# Fitting a nanobody to a Fusarium lectin

How can a binder satisfy a surface where acidic, basic and aromatic side chains lie close together? That is the problem posed by this site, made largely of loops and strands, on a fucose-specific lectin from Fusarium. The binder is a 117-residue nanobody. All structures and binding outcomes here come from computation, with no experiment behind them.

Target sequence: MTCTTSTPKDIASVQIDGKTYVFFVNKQDRLCYVHKTNDASLGDFSPKQIQLRSTKSDVKKPVQVKPGSQQIAAVAWVPKDKDGNPEKDQCQKNKWQIRVYSIGDENGRGYLQEACFGDDTKGDWTQGFLGSPDQKKEGHRRYVDDGSSLAAIGSRYQNLQVFVSGRGQNGLPKIEVHSYKDDHPDTWVNESIQEPLFTA

Starting nanobody: DVQLVESGGGVVQPGGSLRLSCVASGYIFSTYTMGWYRQAPGKEREKVAHISIDGSTYYADSAKGRFTISRDESKNTVYLQMNSLRPEDTAAYYCRALRPGFDEEYWGQGTLVTVSS

The predicted pose of the binder on its target:
Amino acid sequence: MTCTTSTPKDIASVQIDGKTYVFFVNKQDRLCYVHKTNDASLGDFSPKQIQLRSTKSDVKKPVQVKPGSQQIAAVAWVPKDKDGNPEKDQCQKNKWQIRVYSIGDENGRGYLQEACFGDDTKGDWTQGFLGSPDQKKEGHRRYVDDGSSLAAIGSRYQNLQVFVSGRGQNGLPKIEVHSYKDDHPDTWVNESIQEPLFTA
Amino acid sequence: DVQLVESGGGVVQPGGSLRLSCVASGYIFSTYTMGWYRQAPGKEREKVAHISIDGSTYYADSAKGRFTISRDESKNTVYLQMNSLRPEDTAAYYCRALRPGFDEEYWGQGTLVTVSS
């Protein structure tokens, strides 16, 4: 069996390619999921750990989450061309993408990390740009406050955004917005929504 | 495994034109953002142009109006049409494939462009 039983403290879900995915963090602080077909048939009851394939080796590694930080966001989309039409694979099926975001651990500091899955990943989860272990690349580490919440949206690569709650240098609430933009393909753009938007 | 092979570089007079080609193998062409970068002697590598997976094109200020990036999916090839070339365009030109949202990129070996009278 791949994951231990426990009550998850947070969950995220997506539907894509005729399947429903539910993501959670287990008590060993590893990112896990279950999935099923949308037609009420179950594809797999047992939780699975997400195992990331490295581009440098065939070894897959679990996604390790910062202890005590079980926040998750997930998004799925069908990539679209310039005219807004769904992109198709060689079998004329829609292409599709899933992203799952969680909090990694760097010596007690939380950082945003990204797992990727799609029609083009050949059945494997792969390491995304955010949270990549390549220490020589800038912009891969996006630190997050303890207790932050996550959300994600995406409908095209240029509209892929991850939202993280936190506090600004002035001590006021903010939402950090990490956006992948087609005109800056080398990194993700960071912006902030500041102001006390969460009180009424 | 993606491999990129550039061609089309050479020596040309100012005001001339060249067309660079980058043939990609080992991947599904529509999954990658493709781009051209250049590095002049003693300078850092800089982006010239890129074409995203939806076909949108983007250019550095130095390339706008003179260079055109395009792709031909049937040949797994991306092109850079360079017109009105200037001595400042002298550089090694590199093709890049980047999978959007992944920590995955590939570079070609480069092709030399020299613009001189």
């Amino acid at each position: 069996m791949t994951c231990t039983t426990s009550t998850p403290k947070d969950i995220a879900s997506v539907q894509i390619d005729g399947k429903t995915y539910v993501f959670f963090v287990n008590k060993q602080d590893r990112l896990c999921y279950v999935h099923k077909t949308n037609d009420a048939s179950l594809g797999d009851f047992s939780p699975k750990q997400i195992q990331l394939r490295s581009t440098k080796s065939d070894v897959k590694k679990p996604v390790q989450v910062k202890p005590g930080s079980q926040q998750i966001a997930a998004v799925a989309w069908v990539p679209k061309d310039k005219d807004g039409n769904p992109e198709k694979d060689q079998c004329q099926k829609n292409k599709w993408q899933i992203r799952v975001y969680s909090i990694g651990d760097e010596n007690g500091r939380g950082y945003l990390q990204e797992a990727c899955f799609g029609d083009d990943t050949k059945g494997d989860w792969t390491q995304g740009f955010l949270g990549s272990p390549d220490q020589k690349k800038e912009g891969h580490r996006r630190y997050v406050d303890d207790g932050s919440s996550l959300a994600a949206i995406g409908s095209r690569y240029q509209n892929l955004q991850v939202f993280v709650s936190g506090r600004g240098q002035n001590g006021l609430p903010k939402i950090e917005v990490h956006s992948y933009k087609d005109d800056h393909p080398d990194t993700w753009v960071n912006e902030s929504i500041q102001e006390p938007l969460f009180t009424a | 495994d993606v491999q990129l092979v550039e061609s089309g570089g050479g020596v040309v007079q100012p005001g001339g034109s060249l067309r660079l080609s980058c043939v990609a193998s080992g991947y599904i062409f529509s999954t990658y953002t493709m781009g051209w970068y250049r590095q002049a002697p003693g300078k850092e590598r800089e982006k010239v142009a890129h074409i995203s997976i939806d076909g949108s094109t983007y250019y550095a200020d130095s390339a706008k109006g003179r260079f055109t990036i395009s792709r031909d999916e049937s040949k797994n090839t991306v092109y850079l049409q360079m017109n009105s070339l200037r001595p400042e365009d002298t550089a090694a030109y590199y093709c890049r494939a980047l999978r959007p949202g992944f920590d995955e990129e590939y570079w070609g070996q480069g092709t030399l462009v020299t613009v001189s009278s």

Numbering is sequential along each chain, not by an antibody scheme. Mutations are always in the binder, and each mutant is built from and compared with the current lead, the best design so far.

## CDR3 and its surroundings

What does Glu104Lys do to a CDR3 residue that rests against the target's Thr55? The mutation is predicted to be harmful, and the starting design remains the current lead. The mutant cannot be placed reliably on the target. Charge reversal may matter, but the Thr55 contact does not explain the result.

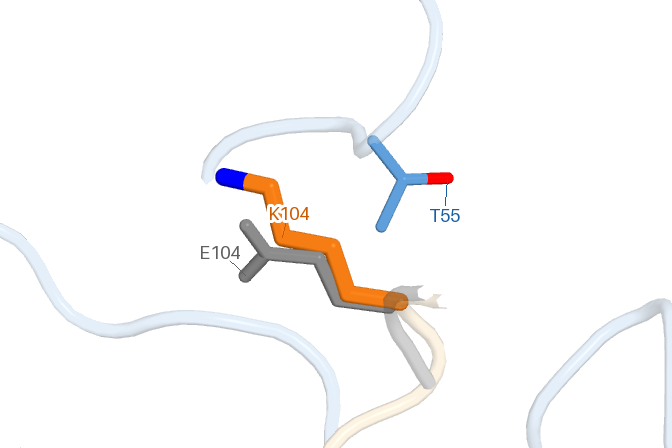
Glu104Lys beside the target's Thr55, with the old side chain gray, the new one orange and target residues blue. Only one of the repeated predictions is pictured each time, with dashes for its possible hydrogen bonds; the description keeps to bonds found in a majority of the models.

What about Gly101Ser, where glycine makes a backbone hydrogen bond with the target's Phe129? This is predicted to be helpful and becomes the current lead. Serine keeps that bond, hydrogen-bonds to the target's Arg99 and Glu114, and engages its Tyr180. A small hydroxyl probably reaches polar partners that glycine leaves unused.

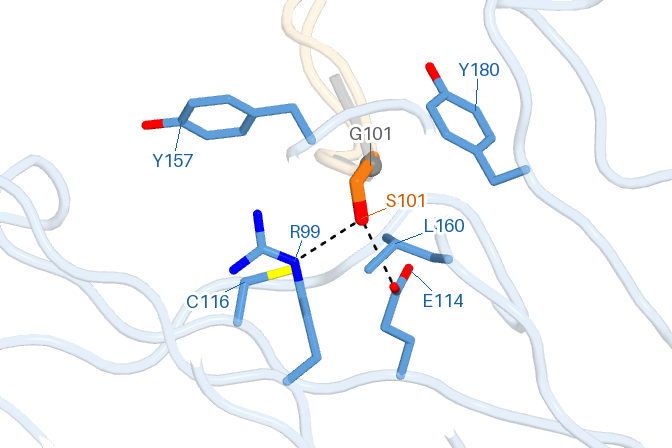
Gly101Ser with the target's Arg99, Glu114 and Tyr180.

How does Ser30Leu + Pro100Ala + Asp103Glu fare? Ser30 has no lasting contact, Pro100 lies against the target's Tyr157 and Gln158, and Asp103 meets its Gln127 and Ser132, near Asp134. The trio is predicted to be very harmful and is dropped. No dependable pose emerges. Losing proline may loosen CDR3, though no single mutation can be blamed.

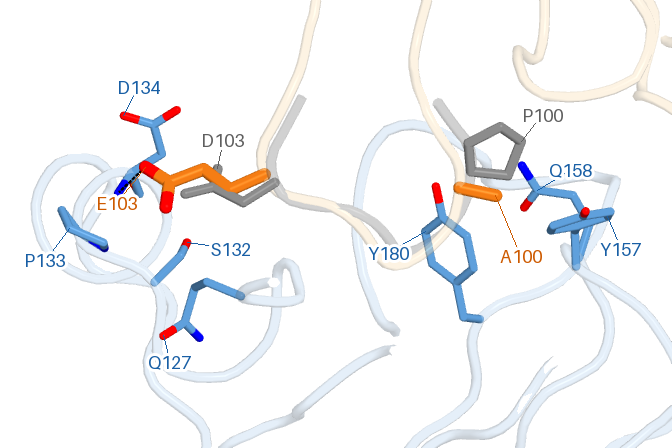
Pro100Ala and Asp103Glu with the target's Gln127, Ser132, Tyr157 and Gln158.

What follows from Leu98Tyr, where leucine sits against the target's Pro185 and Asp186? The mutant is set aside, since it is predicted to be very harmful. Its placement becomes uncertain, perhaps because this particular arrangement of the loops leaves little room for a ring.

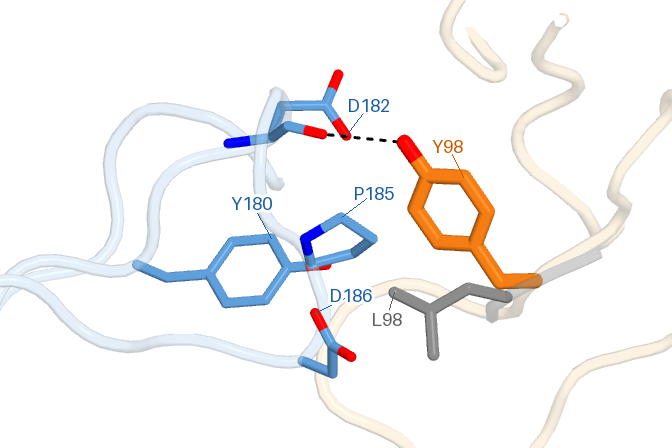
Leu98Tyr near the target's Tyr180, Pro185 and Asp186.

And Pro100Lys + Asp103Phe, replacing the residues that meet the target's Tyr157 and Gln158, and its Gln127 and Ser132? This pair is also predicted to be very harmful and is not kept. There is no trustworthy pose to inspect, but either a more flexible backbone or a bulky ring among polar neighbors could be responsible.

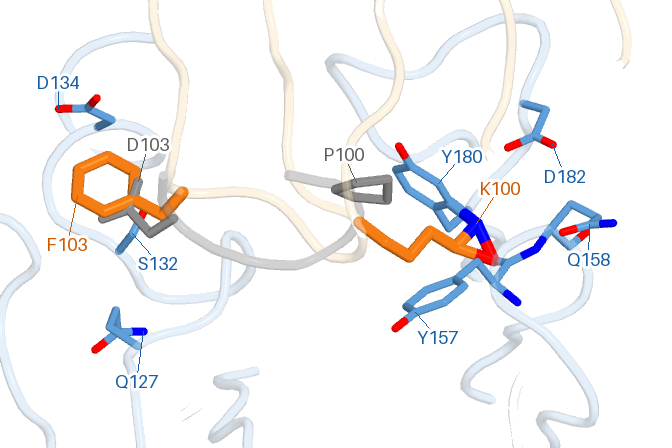
Pro100Lys and Asp103Phe with the target's Gln127, Ser132, Tyr157 and Gln158.

## Between CDR2 and CDR3

What happens with Asp54Tyr + Pro100Gln? Asp54 in CDR2 lies near the like charge of the target's Asp182, while Pro100 contacts its Tyr157 and Gln158. The combination is predicted to be harmful, so the current lead stands. Tyr54 meets the target's Arg156, Tyr157 and Gln158, and Gln100 keeps proline's partners, but Ser101 loses its bond to the target's Glu114. A disturbed CDR3 may outweigh the added contacts.

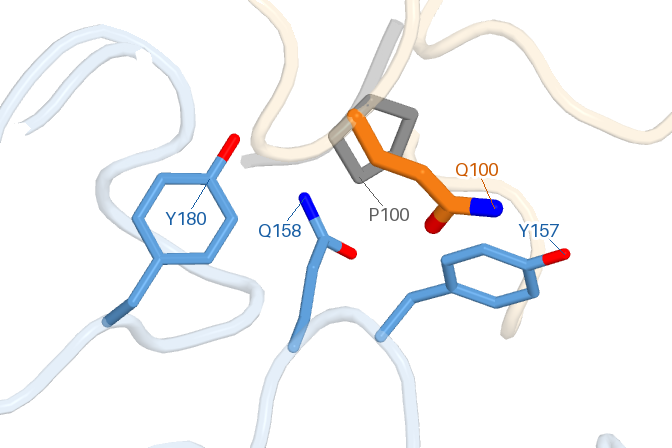
Pro100Gln with the target's Tyr157, Gln158 and Tyr180.

How does the interface take His50Phe + Tyr58Lys + Ser101Tyr? His50 hydrogen-bonds to the backbone of the target's Asp182, Tyr58 lies against its Asp182 and Asp183, and Ser101 bonds to its Arg99 and Glu114. Together the mutations are predicted to be very harmful, and none is retained. The binding mode is left unresolved. Phenylalanine cannot supply histidine's side-chain hydrogen bond, and tyrosine may crowd position 101, but these effects are not separated.

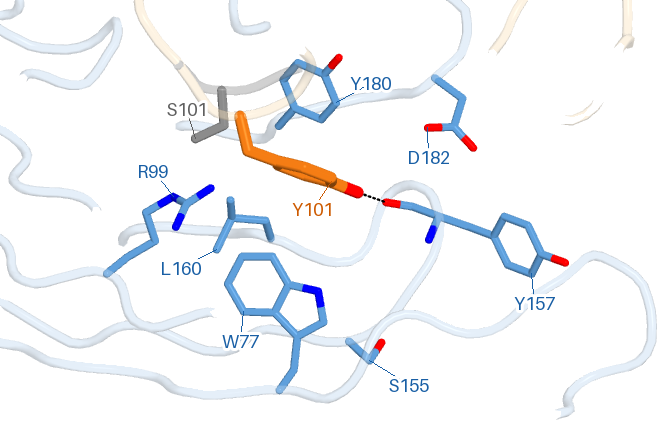
Ser101Tyr among the target's Trp77, Arg99, Tyr157 and Tyr180.

What comes of Asp54Glu + Phe102Thr? Asp54 is still close to the target's Asp182, and Phe102 lies across its Arg99, Cys116, Thr121 and Thr126. Predicted to be helpful, this pair becomes the current lead. Glu54 forms a salt bridge with the target's Arg156, though it remains near Asp182, and Thr102 keeps only the Cys116 contact. Glutamate's longer reach may help, as may a smaller residue at 102; neither is tested alone.

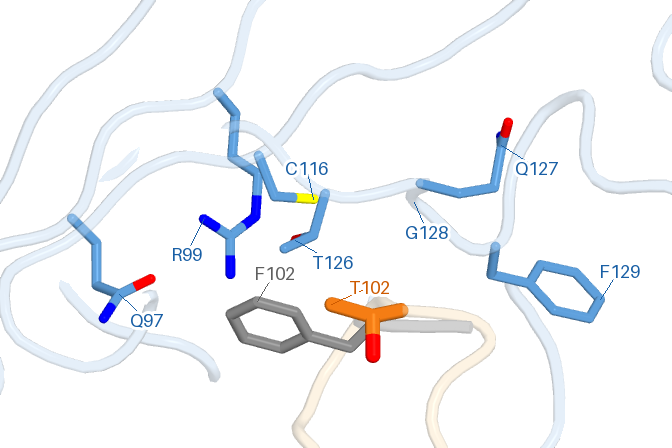
Phe102Thr with the target's Arg99, Cys116 and Thr126.

What is the effect of Thr102Asn + Asp103Asn, when Thr102 touches the target's Cys116 and Asp103 meets its Ser54, Gln127 and Ser132? The two amides are predicted to be very harmful and are discarded. Asn102 only grazes the target's Gln127, and Asn103 moves against its Phe129, giving up aspartate's hydrogen bonds. With Pro100 and Ser101 also losing aromatic partners, CDR3 appears less well seated.

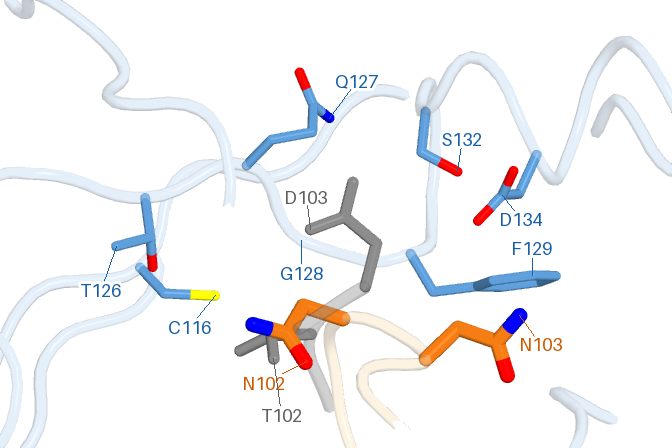
Thr102Asn and Asp103Asn with the target's Cys116, Gln127, Phe129 and Ser132.

## Charges across the interface

What does Ser56Arg bring to a CDR2 position with no regular target contact? It is predicted to be harmless, with no clear gain, and the current lead stays. Arg56 ends up near the target's like-charged Arg156 and finds no salt bridge, so it apparently adds little.

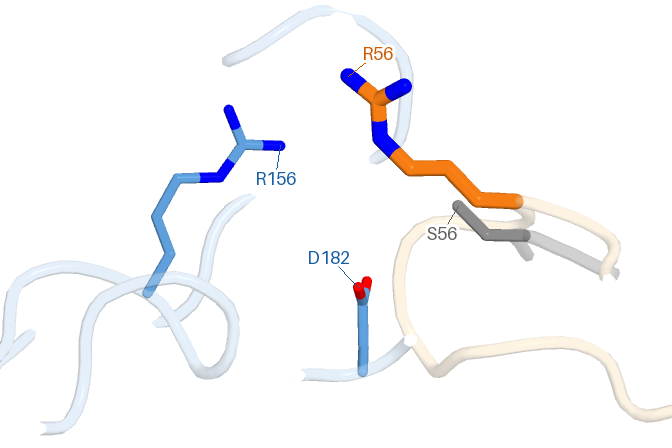
Ser56Arg near the target's Arg156 and Asp182.

How about Arg96Lys, at a residue that forms a salt bridge with the target's Asp186? The swap is predicted to be helpful and is carried forward. Lysine keeps the bridge. Elsewhere, Glu105 loses both a salt bridge to the target's Lys56 and an unfavorable approach to its Asp134. The slimmer side chain may fit better, but the contacts do not clearly explain the gain.

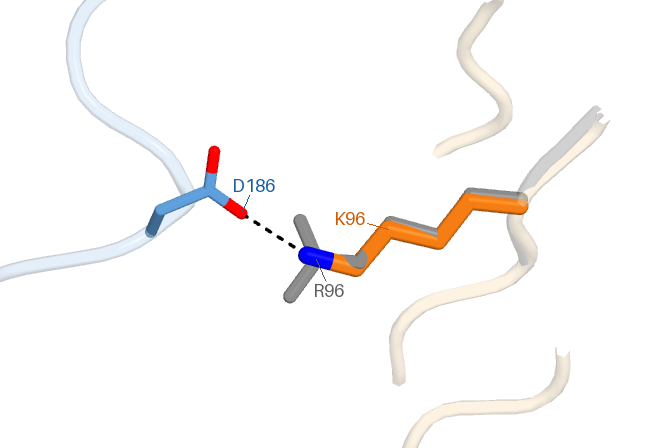
Arg96Lys with the target's Asp186.

What results from Ser56Arg + Leu98Tyr + Glu105Ser? Ser56 has no steady partner, Leu98 contacts the target's Pro185, and Glu105 just brushes its Thr55. This mutant takes over as the current lead, being predicted to be helpful. The pose shifts: Arg56, still near the target's Arg156, now forms a salt bridge with its Asp182, and Ile53 gains contacts with its Gln158. Tyr98 makes only glancing contacts, and Ser105 no steady ones. Alone in earlier leads, Ser56Arg changes little and Leu98Tyr is very harmful, so their effects probably depend on the surrounding sequence and pose.

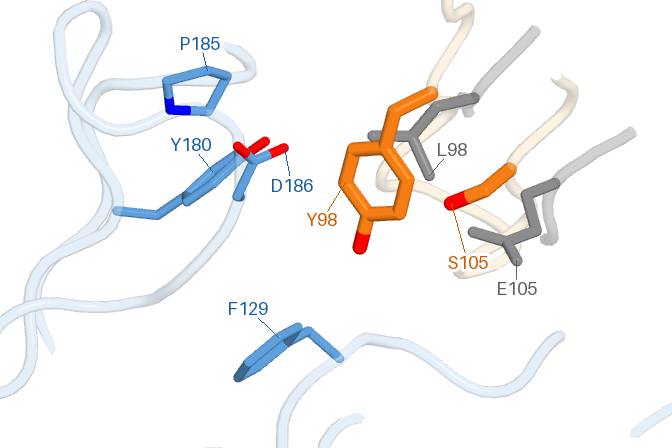
Leu98Tyr and Glu105Ser with the target's Phe129, Tyr180 and Pro185.

## Around the three loops

What does Ser52Thr do where serine nestles against the target's Asp182? One added methyl group is predicted to be very harmful, and serine stays. Thr52 touches the target's Gln158 as well as Asp182, but Ile53 loses Gln158 and Glu54 loses its salt bridge to Arg156. The branched side chain probably nudges CDR2 out of position.

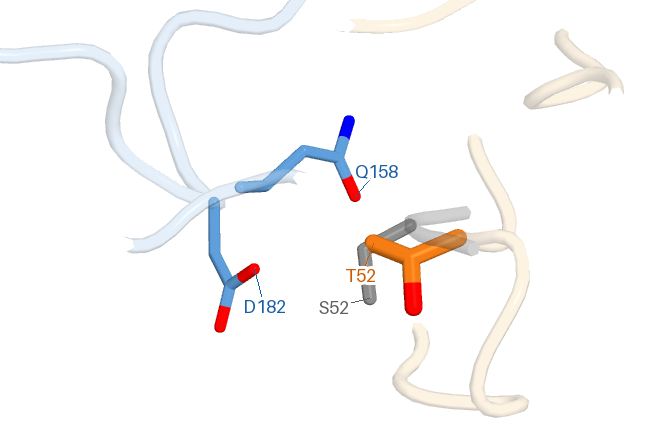
Ser52Thr with the target's Gln158 and Asp182.

And Thr33Ile, at a CDR1 residue lying against the target's Pro185? The prediction is that it is harmless, leaving things about level, and it is not adopted. Ile33 keeps that contact and reaches the target's Gln158, while Ile53 loses its hold there. The gain and loss seem to cancel.

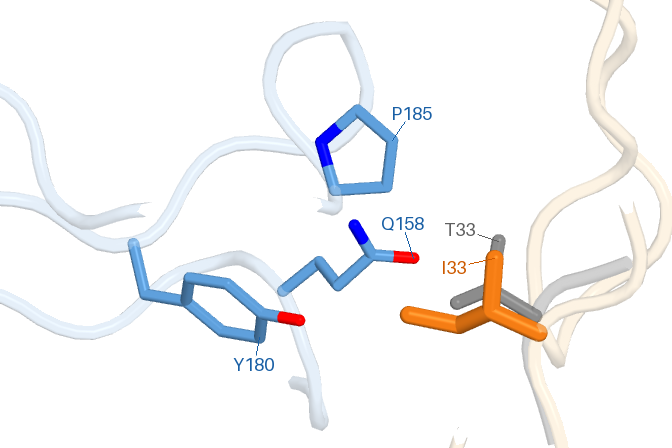
Thr33Ile with the target's Gln158, Tyr180 and Pro185.

How does Tyr58Trp + Ser101Tyr + Glu104Asp turn out? Tyr58 rests on the target's Asp182 and Asp183, Ser101 now hydrogen-bonds to its Asp120 and Thr126, and Glu104 touches its Thr55. The set is predicted to be very harmful and is rejected. No reliable complex is obtained. Crowding at 101 would fit both mutants with tyrosine there, but both also alter Tyr58.

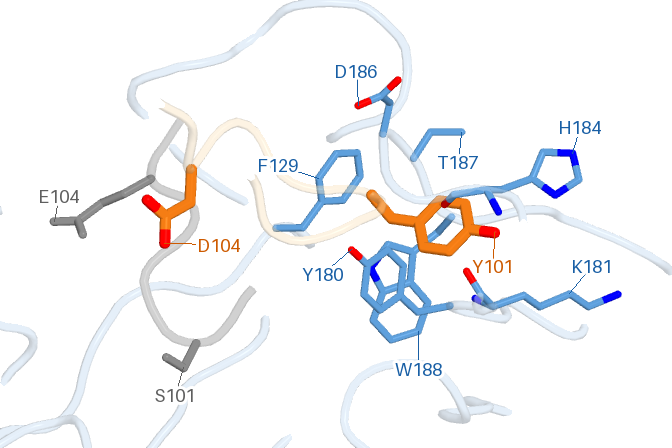
Ser101Tyr and Glu104Asp, laid onto the current lead's pose, with the target's Phe129, Tyr180 and Asp186.

## What this target wants

The best design overall carries Asp54Glu + Ser56Arg + Arg96Lys + Leu98Tyr + Gly101Ser + Phe102Thr + Glu105Ser. Its modelled interface is confident, and its predicted binding is far better than the start's.

Final nanobody: DVQLVESGGGVVQPGGSLRLSCVASGYIFSTYTMGWYRQAPGKEREKVAHISIEGRTYYADSAKGRFTISRDESKNTVYLQMNSLRPEDTAAYYCKAYRPSTDESYWGQGTLVTVSS

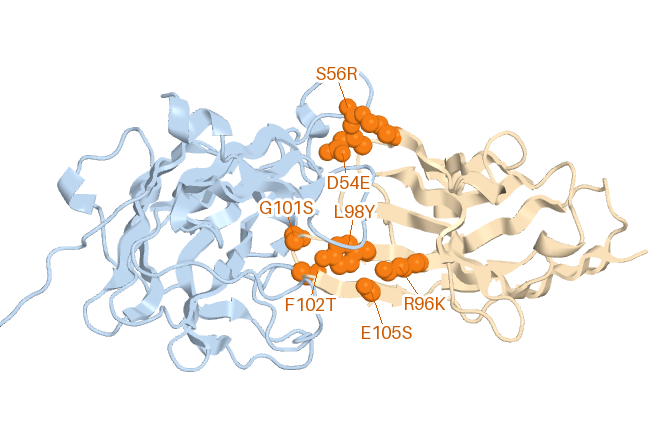
The whole final complex, with the target pale blue, the binder pale orange and side chains that differ from the start as orange spheres.

The predictions favor charges with specific partners: the binder's Glu54 with the target's Arg156, Arg56 with Asp182, and Lys96 with Asp186. The binder's Arg99, never varied, pairs with the target's Asp120. Binder residues His50, Ser52 and Tyr58 cover the target's stretch from Asp182 to Pro185, with Tyr37 bonding to Asp186.

In CDR3, the predictions favor a small hydroxyl at 101 and accept threonine at 102. They also favor keeping Pro100 and the acidic Asp103 and Glu104, although the first two are changed only in combinations. Position 33 tolerates threonine or isoleucine, while tyrosine at 98 depends on context.

They argue against branching at 52, lysine at 104 and, less certainly, a large ring at 101. Above all, they disfavor new contacts that come at the cost of a neighbor's hydrogen bond or salt bridge.